# Fitting a nanobody to a BrnT family toxin

A tryptophan sits in a loop of our target, offering its broad aromatic ring right beside a charged glutamate. The target is a BrnT family toxin from Pseudomonadota, and our binder is a nanobody, a single antibody domain with the binding loops CDR1, CDR2 and CDR3.

Here is the target: MDYEFDLSKDESNLDKHGLSLAEAEGFEWEAAVVREDTRKQYAEQRFEATGYIGERLHVMVYCLRPDAVRVISLRKANTREVKRYAET

And here is the starting nanobody: ELQLVESGGGLVQAGGSLTVSCAASGFIVRYNNMGWSRQAPGKERELVAGIVVVGRGKYADTVKGRFTISRDNAKNTLYLQMNSLKPEDTAMYYCARMQIIAGLKVSQVDYWGQGTQVTVSG

Folding the sequences together gives this model.
Amino acid sequence: MDYEFDLSKDESNLDKHGLSLAEAEGFEWEAAVVREDTRKQYAEQRFEATGYIGERLHVMVYCLRPDAVRVISLRKANTREVKRYAET
Amino acid sequence: ELQLVESGGGLVQAGGSLTVSCAASGFIVRYNNMGWSRQAPGKERELVAGIVVVGRGKYADTVKGRFTISRDNAKNTLYLQMNSLKPEDTAMYYCARMQIIAGLKVSQVDYWGQGTQVTVSG
């Protein structure tokens, strides 16, 4: 599966969250919980996945392309999200 | 309202092939983790295959190499291609929407389909 992202989104993510979107390549989808992101009316449908990169839980916002995941944002999960994930 | 409706089951001889289908309504298959389970008479329901949102399939050891999970996003339909069928594959097959795929656990199913019967003779 290929990953893609805009350089402007990568710069914003690094500034906001201290992470490059390129780190999404290590995301473990089999253990990920996925939901639709309905926080805004987006031009393209967005999703939120909670899953591991290495040993740390992350939250990824993404769009689906025919042959790629377009990564919009990536951050470490907060304490509440870790607890919620453990209850899944 | 969410619905998962399986079809394509039937009688097939050992060594044969069959594809079962699951038409989804009320949600989009492409956006969700999905799976196939089965229940043979007198046995517990077990997950045999799962597909993550990015399209990678995962399989139980008992069907690995013989079964292929796939989807047709335009038809909002999940498939299970079953090859080299054995009498022990005889079961009711259920489509499932899953919270997570890892471990292929029935406890991770949040919605079940109605089932389609597959009977393998010989």

Every structure and every verdict on binding here comes from computation, not from experiment. Residues are numbered sequentially along each chain, without any antibody convention.

Our tryptophan and glutamate are Trp29 and Glu30. At the start, the binder's CDR2 gathers valines around Trp29, while CDR3 hydrogen-bonds to the backbone of Glu30. CDR1 reaches over to the target's strands, at Phe47 and Leu64. Each trial alters the best design so far, which we call the baseline.

## Trial 1: p.Val54Trp

Upon p.Val54Trp, the complex is predicted to form far less readily. In the baseline, Val54 of CDR2 rests against the target's Met1 and Trp29. With tryptophan there, the nanobody has no reliable placement. Both side chains are hydrophobic, so the likely trouble is size: a double ring needs much more room than valine. We keep the starting design.

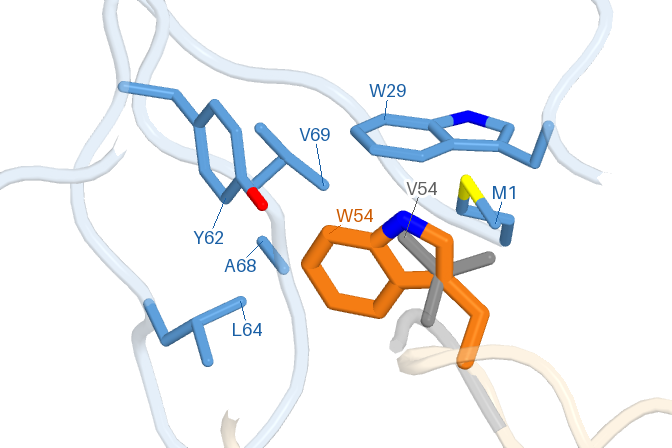
Here is p.Val54Trp, with the old side chain in gray, the new one in orange, and target residues including Met1, Trp29 and Val69 in blue. In every panel, a dashed line is a polar contact in that particular model; the description keeps to bonds found in a majority of the models.

## Trial 2: p.Ile101His

The change p.Ile101His is worth a look, because it severely impairs predicted binding. Ile101 in CDR3 lies against the target's Glu30, and their backbones are hydrogen-bonded. The variant yields no trustworthy complex, so we can only infer that a polar ring sits poorly where a branched hydrocarbon supports that pairing. The baseline stands.

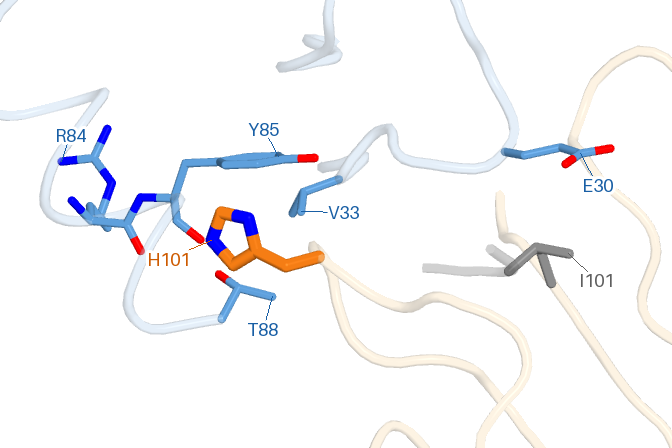
The p.Ile101His variant is laid onto the baseline's pose, near target residues Glu30, Val33 and Tyr85.

## Trial 3: p.Val53Trp and p.Val54Phe

With p.Val53Trp and p.Val54Phe, the modelled affinity falls steeply. These CDR2 valines both touch the target's Trp29, with Val53 also reaching Val34 and Val54 reaching Met1. Once both are aromatic, no dependable arrangement emerges. Crowding would agree with the first trial, although we cannot divide the blame. Neither change is kept.

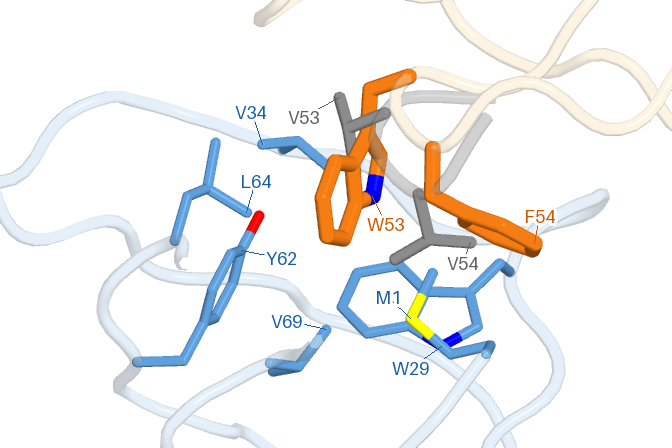
We see p.Val53Trp and p.Val54Phe with the target's Met1, Trp29 and Val34.

## Trial 4: p.Gln108Gly

Upon p.Gln108Gly, the complex is expected to form much less readily. Gln108 in CDR3 only grazes the target's Thr88, yet without it the binder's position becomes uncertain. The contacts don't explain so large an effect; perhaps glycine makes the loop too flexible. Glutamine stays.

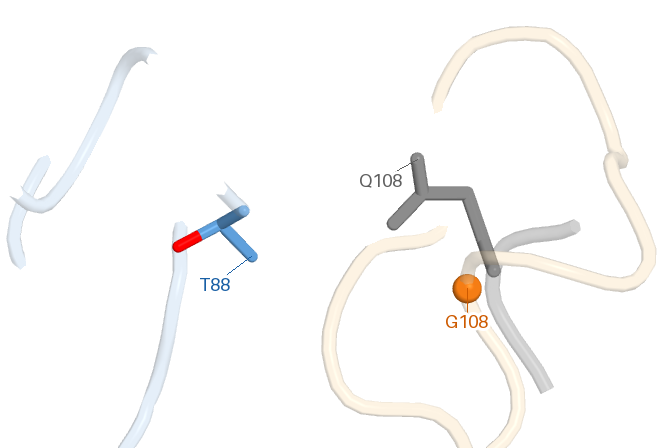
This view shows p.Gln108Gly beside the target's Thr88.

## Trial 5: p.Arg30Lys, p.Arg56Tyr, p.Lys58Leu and p.Gln99Tyr

The set p.Arg30Lys, p.Arg56Tyr, p.Lys58Leu and p.Gln99Tyr deserves a look, because it greatly weakens computed binding. In the baseline, the binder's Arg30 leans on the target's Leu64 and hydrogen-bonds to the backbone of Arg65. The binder's Arg56 brushes Trp29, its Lys58 makes a salt bridge with Glu30, and its Gln99 meets Thr88.

The variant cannot be placed with confidence. Leucine has no charge to offer Glu30, which makes it a suspect, but all three loops change at once. We discard the set.

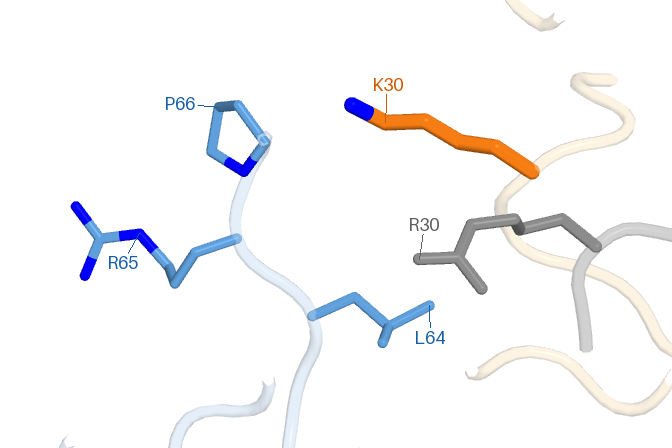
Here p.Arg30Lys appears with the target's Leu64, Arg65 and Pro66.

## Trial 6: p.Val54Ile and p.Ile101Val

With p.Val54Ile and p.Ile101Val, the predicted affinity rises sharply. The binder's Ile54 still touches the target's Met1 and Trp29, and now extends to Val69. In CDR3, Val101 keeps the backbone hydrogen bond to the target's Glu30 but no longer presses against that residue, while the binder's Lys58 begins to.

Each change adds or removes just one carbon and preserves a branched hydrocarbon, which plausibly refines the fit without disturbing the loops. This trial cannot tell us which matters more. The pair becomes our baseline.

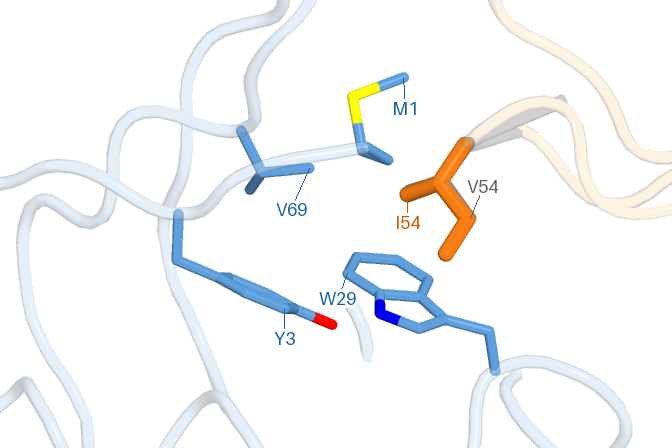
We see p.Val54Ile among the target's Met1, Tyr3, Trp29 and Val69.

## Trial 7: p.Ile28Thr, p.Val52Asp, p.Ile54Val and p.Ile100Gly

Upon p.Ile28Thr, p.Val52Asp, p.Ile54Val and p.Ile100Gly, the modelled complex forms far less readily. In the baseline, Ile28 of CDR1 has no lasting contact, Val52 sits against the target's Trp29 and Glu30, and Ile54 holds the patch we just saw. Ile100 of CDR3 spans the target's Ala31, Val33, Tyr85 and Thr88.

No convincing pose remains. Aspartate would bring a negative charge next to Glu30, and glycine removes a whole packing side chain, so either could contribute. The baseline is unchanged.

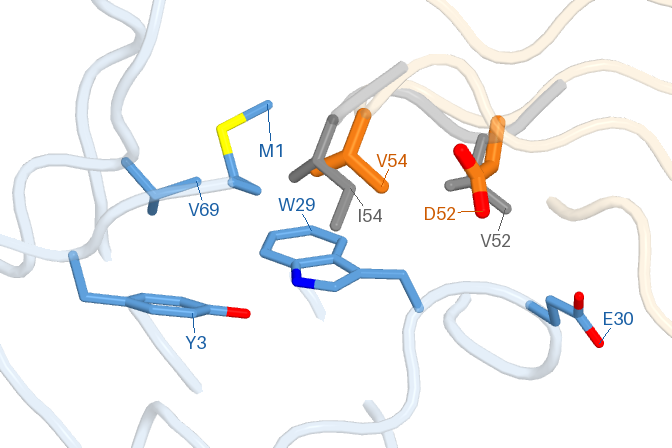
Here are p.Ile54Val and p.Val52Asp with the target's Met1, Trp29, Glu30 and Val69.

## Trial 8: p.Val52Ile and p.Val53Leu

The pair p.Val52Ile and p.Val53Leu merits attention, because it strongly impairs predicted binding. The binder's Ile52 still meets the target's Trp29 and Glu30, and Leu53 adds the target's Leu64 to Trp29 and Val34. However, the binder's Lys58 stops packing against Glu30.

These modest shifts hardly explain the loss. Extra bulk may strain CDR2, and evidently an added contact does not guarantee a better design. We keep both valines.

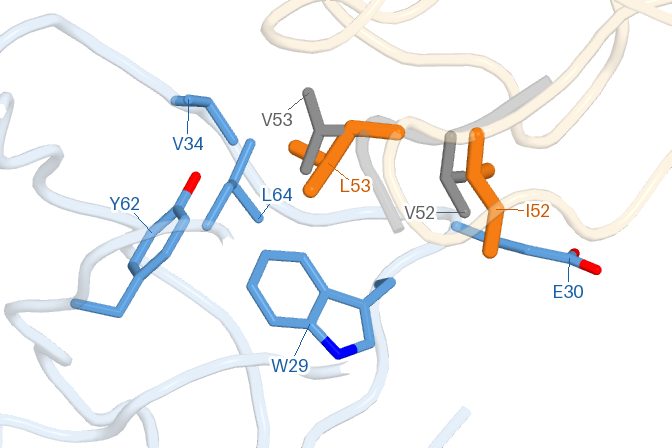
This view shows p.Val53Leu and p.Val52Ile with the target's Trp29, Glu30, Val34 and Leu64.

## Trial 9: p.Val52Ser, p.Ile54Val, p.Gln99Lys and p.Ile100Phe

With p.Val52Ser, p.Ile54Val, p.Gln99Lys and p.Ile100Phe, the computed affinity drops a long way. In CDR2, Ser52 only skims the target's Trp29, Val54 falls short of Val69, and Lys58 loses its packing against Glu30. In CDR3, Lys99 settles on the target's Thr88, which the baseline's glutamine just brushes, and Val101 closes on Glu30. Phe100 retains the target's Ala31 and Thr88 but gives up Val33 and Tyr85.

Thinner hydrophobic cover over Trp29 is one reasonable reading, though nothing isolates it. None of this carries forward.

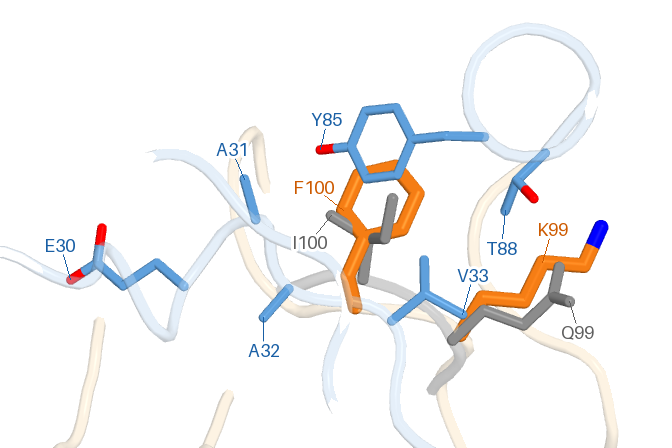
We see p.Ile100Phe and p.Gln99Lys near the target's Ala31, Val33, Tyr85 and Thr88.

## Trial 10: p.Val52Pro

Upon p.Val52Pro, the complex is predicted to form more readily. Proline touches the target's Trp29 and Glu30 just as valine does, so the differences lie elsewhere. The binder's Val53 trades Trp29 for Leu64, its Arg30 loses the hydrogen bond to Arg65, and its Lys58 no longer packs against Glu30.

Proline is compact and nonpolar, and its ring restricts the backbone, so it may hold CDR2 in a suitable shape. Whatever the mechanism, this lone change earns the credit and joins the baseline.

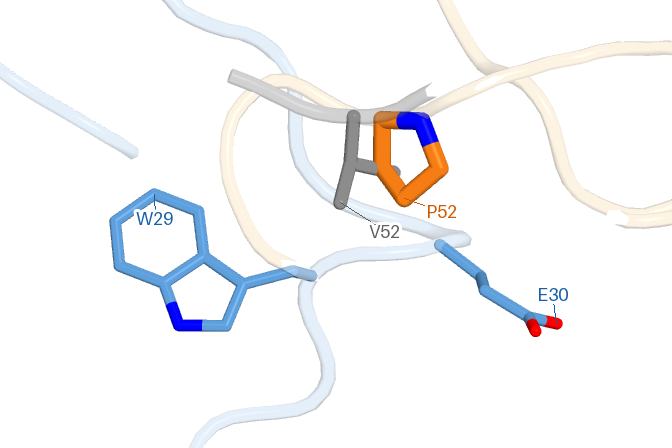
Here p.Val52Pro sits beside the target's Trp29 and Glu30.

## Trial 11: p.Arg30Lys and p.Ala102Lys

The pair p.Arg30Lys and p.Ala102Lys is worth examining, because it weakens modelled binding. The binder's Lys30 rests on the target's Leu64 as arginine does. In CDR3, Lys102 preserves alanine's backbone hydrogen bond to Glu30 and its packing against Glu30 and Ala31. Elsewhere, the binder's Lys58 regains packing with Glu30, while its Val53 leaves Leu64.

The contacts offer no clear cause, though a long, flexible lysine finds no new partner at either position. We keep the baseline.

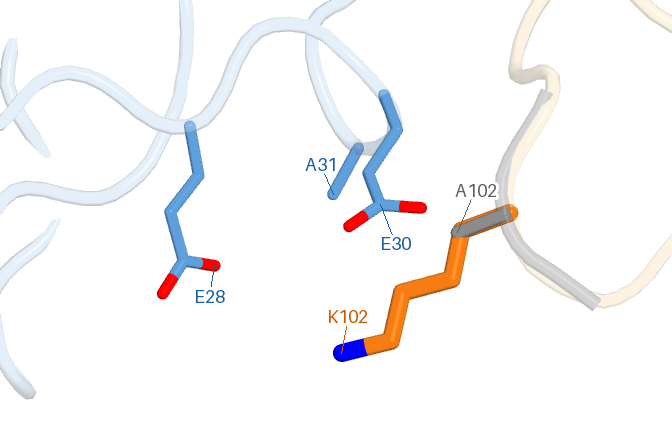
This view shows p.Ala102Lys with the target's Glu28, Glu30 and Ala31.

## Trial 12: p.Tyr31Ser and p.Val53Phe

With p.Tyr31Ser and p.Val53Phe, the expected affinity falls sharply. The baseline's Tyr31, in CDR1, lies against the target's Phe47 and Leu64, and its Val53 against Val34 and Leu64. The variant finds no reliable seat. Serine probably uncovers this hydrophobic strand surface, while phenylalanine may crowd CDR2, in line with the other enlargements at position 53. Both are dropped.

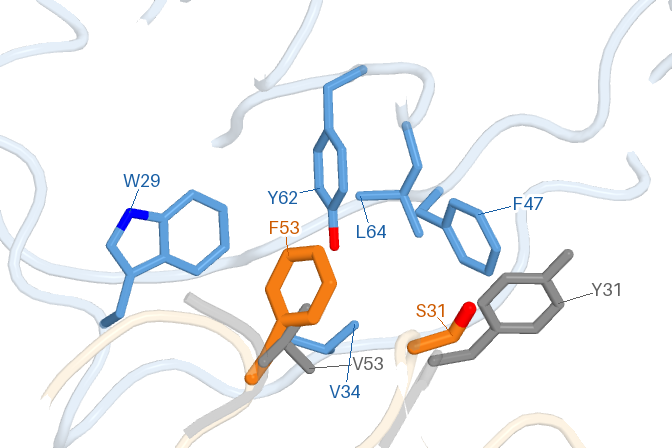
We see p.Val53Phe and p.Tyr31Ser with the target's Trp29, Val34, Phe47 and Leu64.

## Trial 13: p.Val101Ile

Upon p.Val101Ile, the computed complex forms less readily. In this background, either binder residue lies against the target's Glu30 and makes the same backbone hydrogen bond, so the contacts leave the difference unexplained. Still, this reversal isolates half of trial 6 and suggests that the smaller side chain contributes to that gain. Val101 stays.

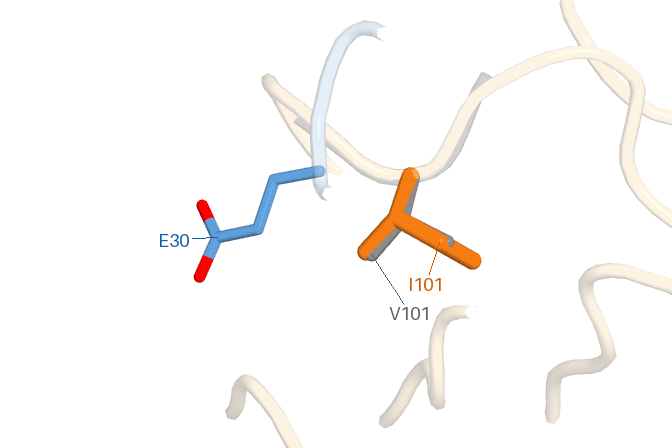
Here p.Val101Ile appears next to the target's Glu30.

## Trial 14: p.Ile28Thr, p.Ile54Val, p.Gln99Ile and p.Ile100His

The set p.Ile28Thr, p.Ile54Val, p.Gln99Ile and p.Ile100His deserves a look, because it improves predicted binding. Binder position 28 still makes no steady contact, and Val54 now reaches the target's Met1, Trp29 and Val69, just as isoleucine does. In CDR3, Ile99 adds the target's Val33 to Thr88, while His100 keeps only Ala31. Elsewhere, the binder's Tyr31 gains packing against Gln45, its Val53 returns to Trp29, and its Ala102 stops packing against Glu30.

Ile99 seems to take over some of the hydrophobic work of position 100, although no single change can claim the gain. All four enter the baseline.

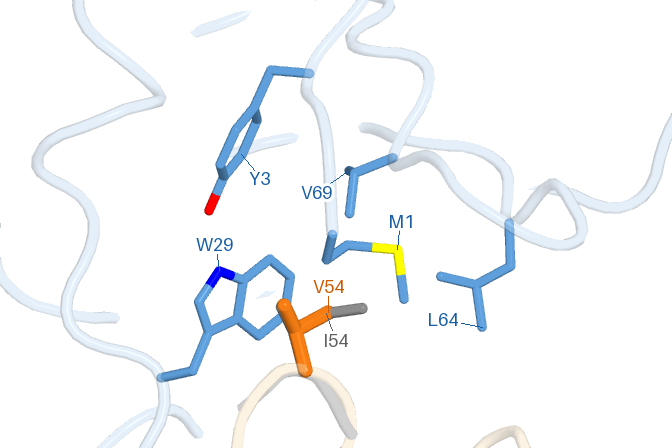
This view shows p.Ile54Val among the target's Met1, Trp29, Leu64 and Val69.

## Trial 15: p.Tyr31Asn and p.Ile99Thr

With p.Tyr31Asn and p.Ile99Thr, the modelled affinity falls. The binder's Tyr31 hydrogen-bonds to the target's Gln45 and nestles against Gln45, Phe47 and Leu64, whereas asparagine retains only Phe47. The binder's Thr99 holds Thr88 but loses Val33, and its Val53 picks up Val34. Both replacements are smaller and more polar, so lost hydrophobic cover on the strands is a likely cost. We adopt neither.

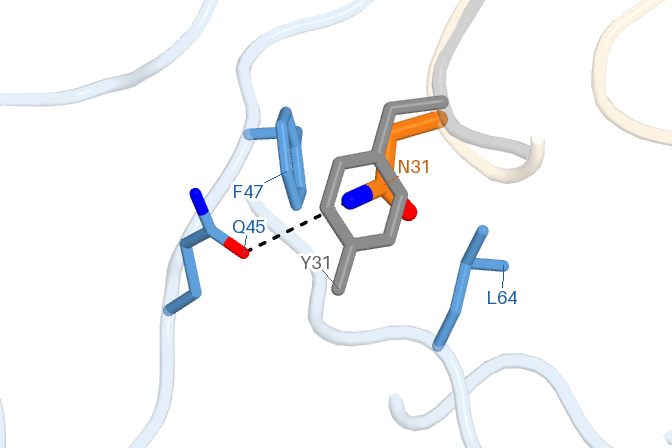
We see p.Tyr31Asn with the target's Gln45, Phe47 and Leu64.

## Trial 16: p.Arg30Phe, p.Tyr31Arg, p.Asn33Asp and p.Val54Glu

Upon p.Arg30Phe, p.Tyr31Arg, p.Asn33Asp and p.Val54Glu, the complex is expected to form far less readily. The baseline's Arg30 and Tyr31 cover the target's Leu64 region, its Asn33 hydrogen-bonds to the backbone of Ala32, and its Val54 meets Met1, Trp29 and Val69.

The variant has no credible placement, so we reason from chemistry. Charges at positions 31 and 54 would face largely nonpolar surfaces, and aspartate lacks asparagine's side-chain hydrogen-bond donor. The baseline stands.

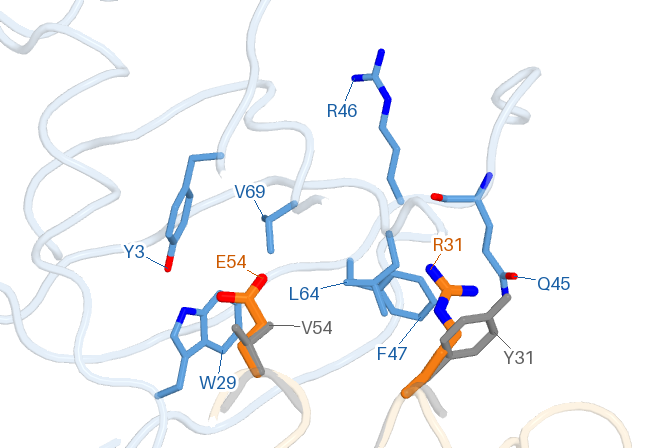
The variant with p.Tyr31Arg and p.Val54Glu is laid onto the baseline's pose, near the target's Trp29, Phe47, Leu64 and Val69.

## What this target wants

Our best design is the one from trial 14: ELQLVESGGGLVQAGGSLTVSCAASGFTVRYNNMGWSRQAPGKERELVAGIPVVGRGKYADTVKGRFTISRDNAKNTLYLQMNSLKPEDTAMYYCARMIHVAGLKVSQVDYWGQGTQVTVSG

It differs from the start by p.Ile28Thr, p.Val52Pro, p.Gln99Ile, p.Ile100His and p.Ile101Val. It is predicted to bind far better, and its interface is modelled with confidence.

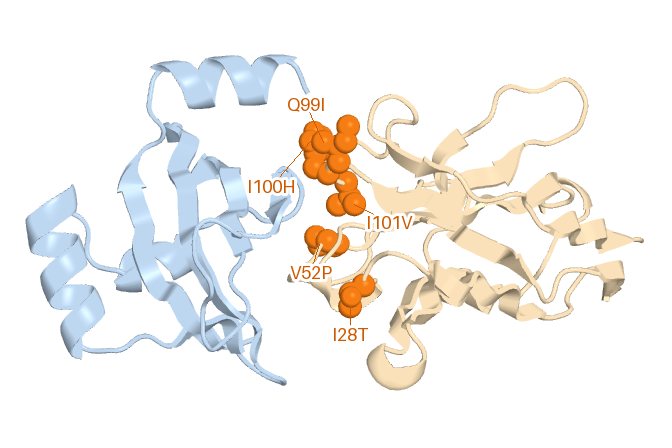
The whole final complex shows the target in pale blue and the binder in pale orange, with side chains that differ from the start as orange spheres.

Around the target's Trp29, the predictions favor compact, nonpolar side chains in CDR2: proline at 52, valine at 53, and valine or isoleucine at 54. At the target's Glu30, the favored designs keep a salt bridge from Lys58 and backbone hydrogen bonds from Val101 and Ala102.

On the target's strands, the predictions favor the binder's Tyr31, whose ring and hydroxyl suit Phe47, Leu64 and Gln45. They also favor a branched hydrocarbon at binder position 99 or 100 to cover the target's Val33 and Thr88. Every baseline retains Arg30, Asn33 and Gln108.

They argue against aromatic bulk at binder positions 53 and 54, charged or small polar residues facing the hydrophobic patches, histidine at 101, and glycine at 100 or 108. Many of those warnings rest on combined changes, so the firmest predictions are the isolated ones: proline over valine at 52, valine over isoleucine at 101, and no tryptophan at 54, histidine at 101 or glycine at 108.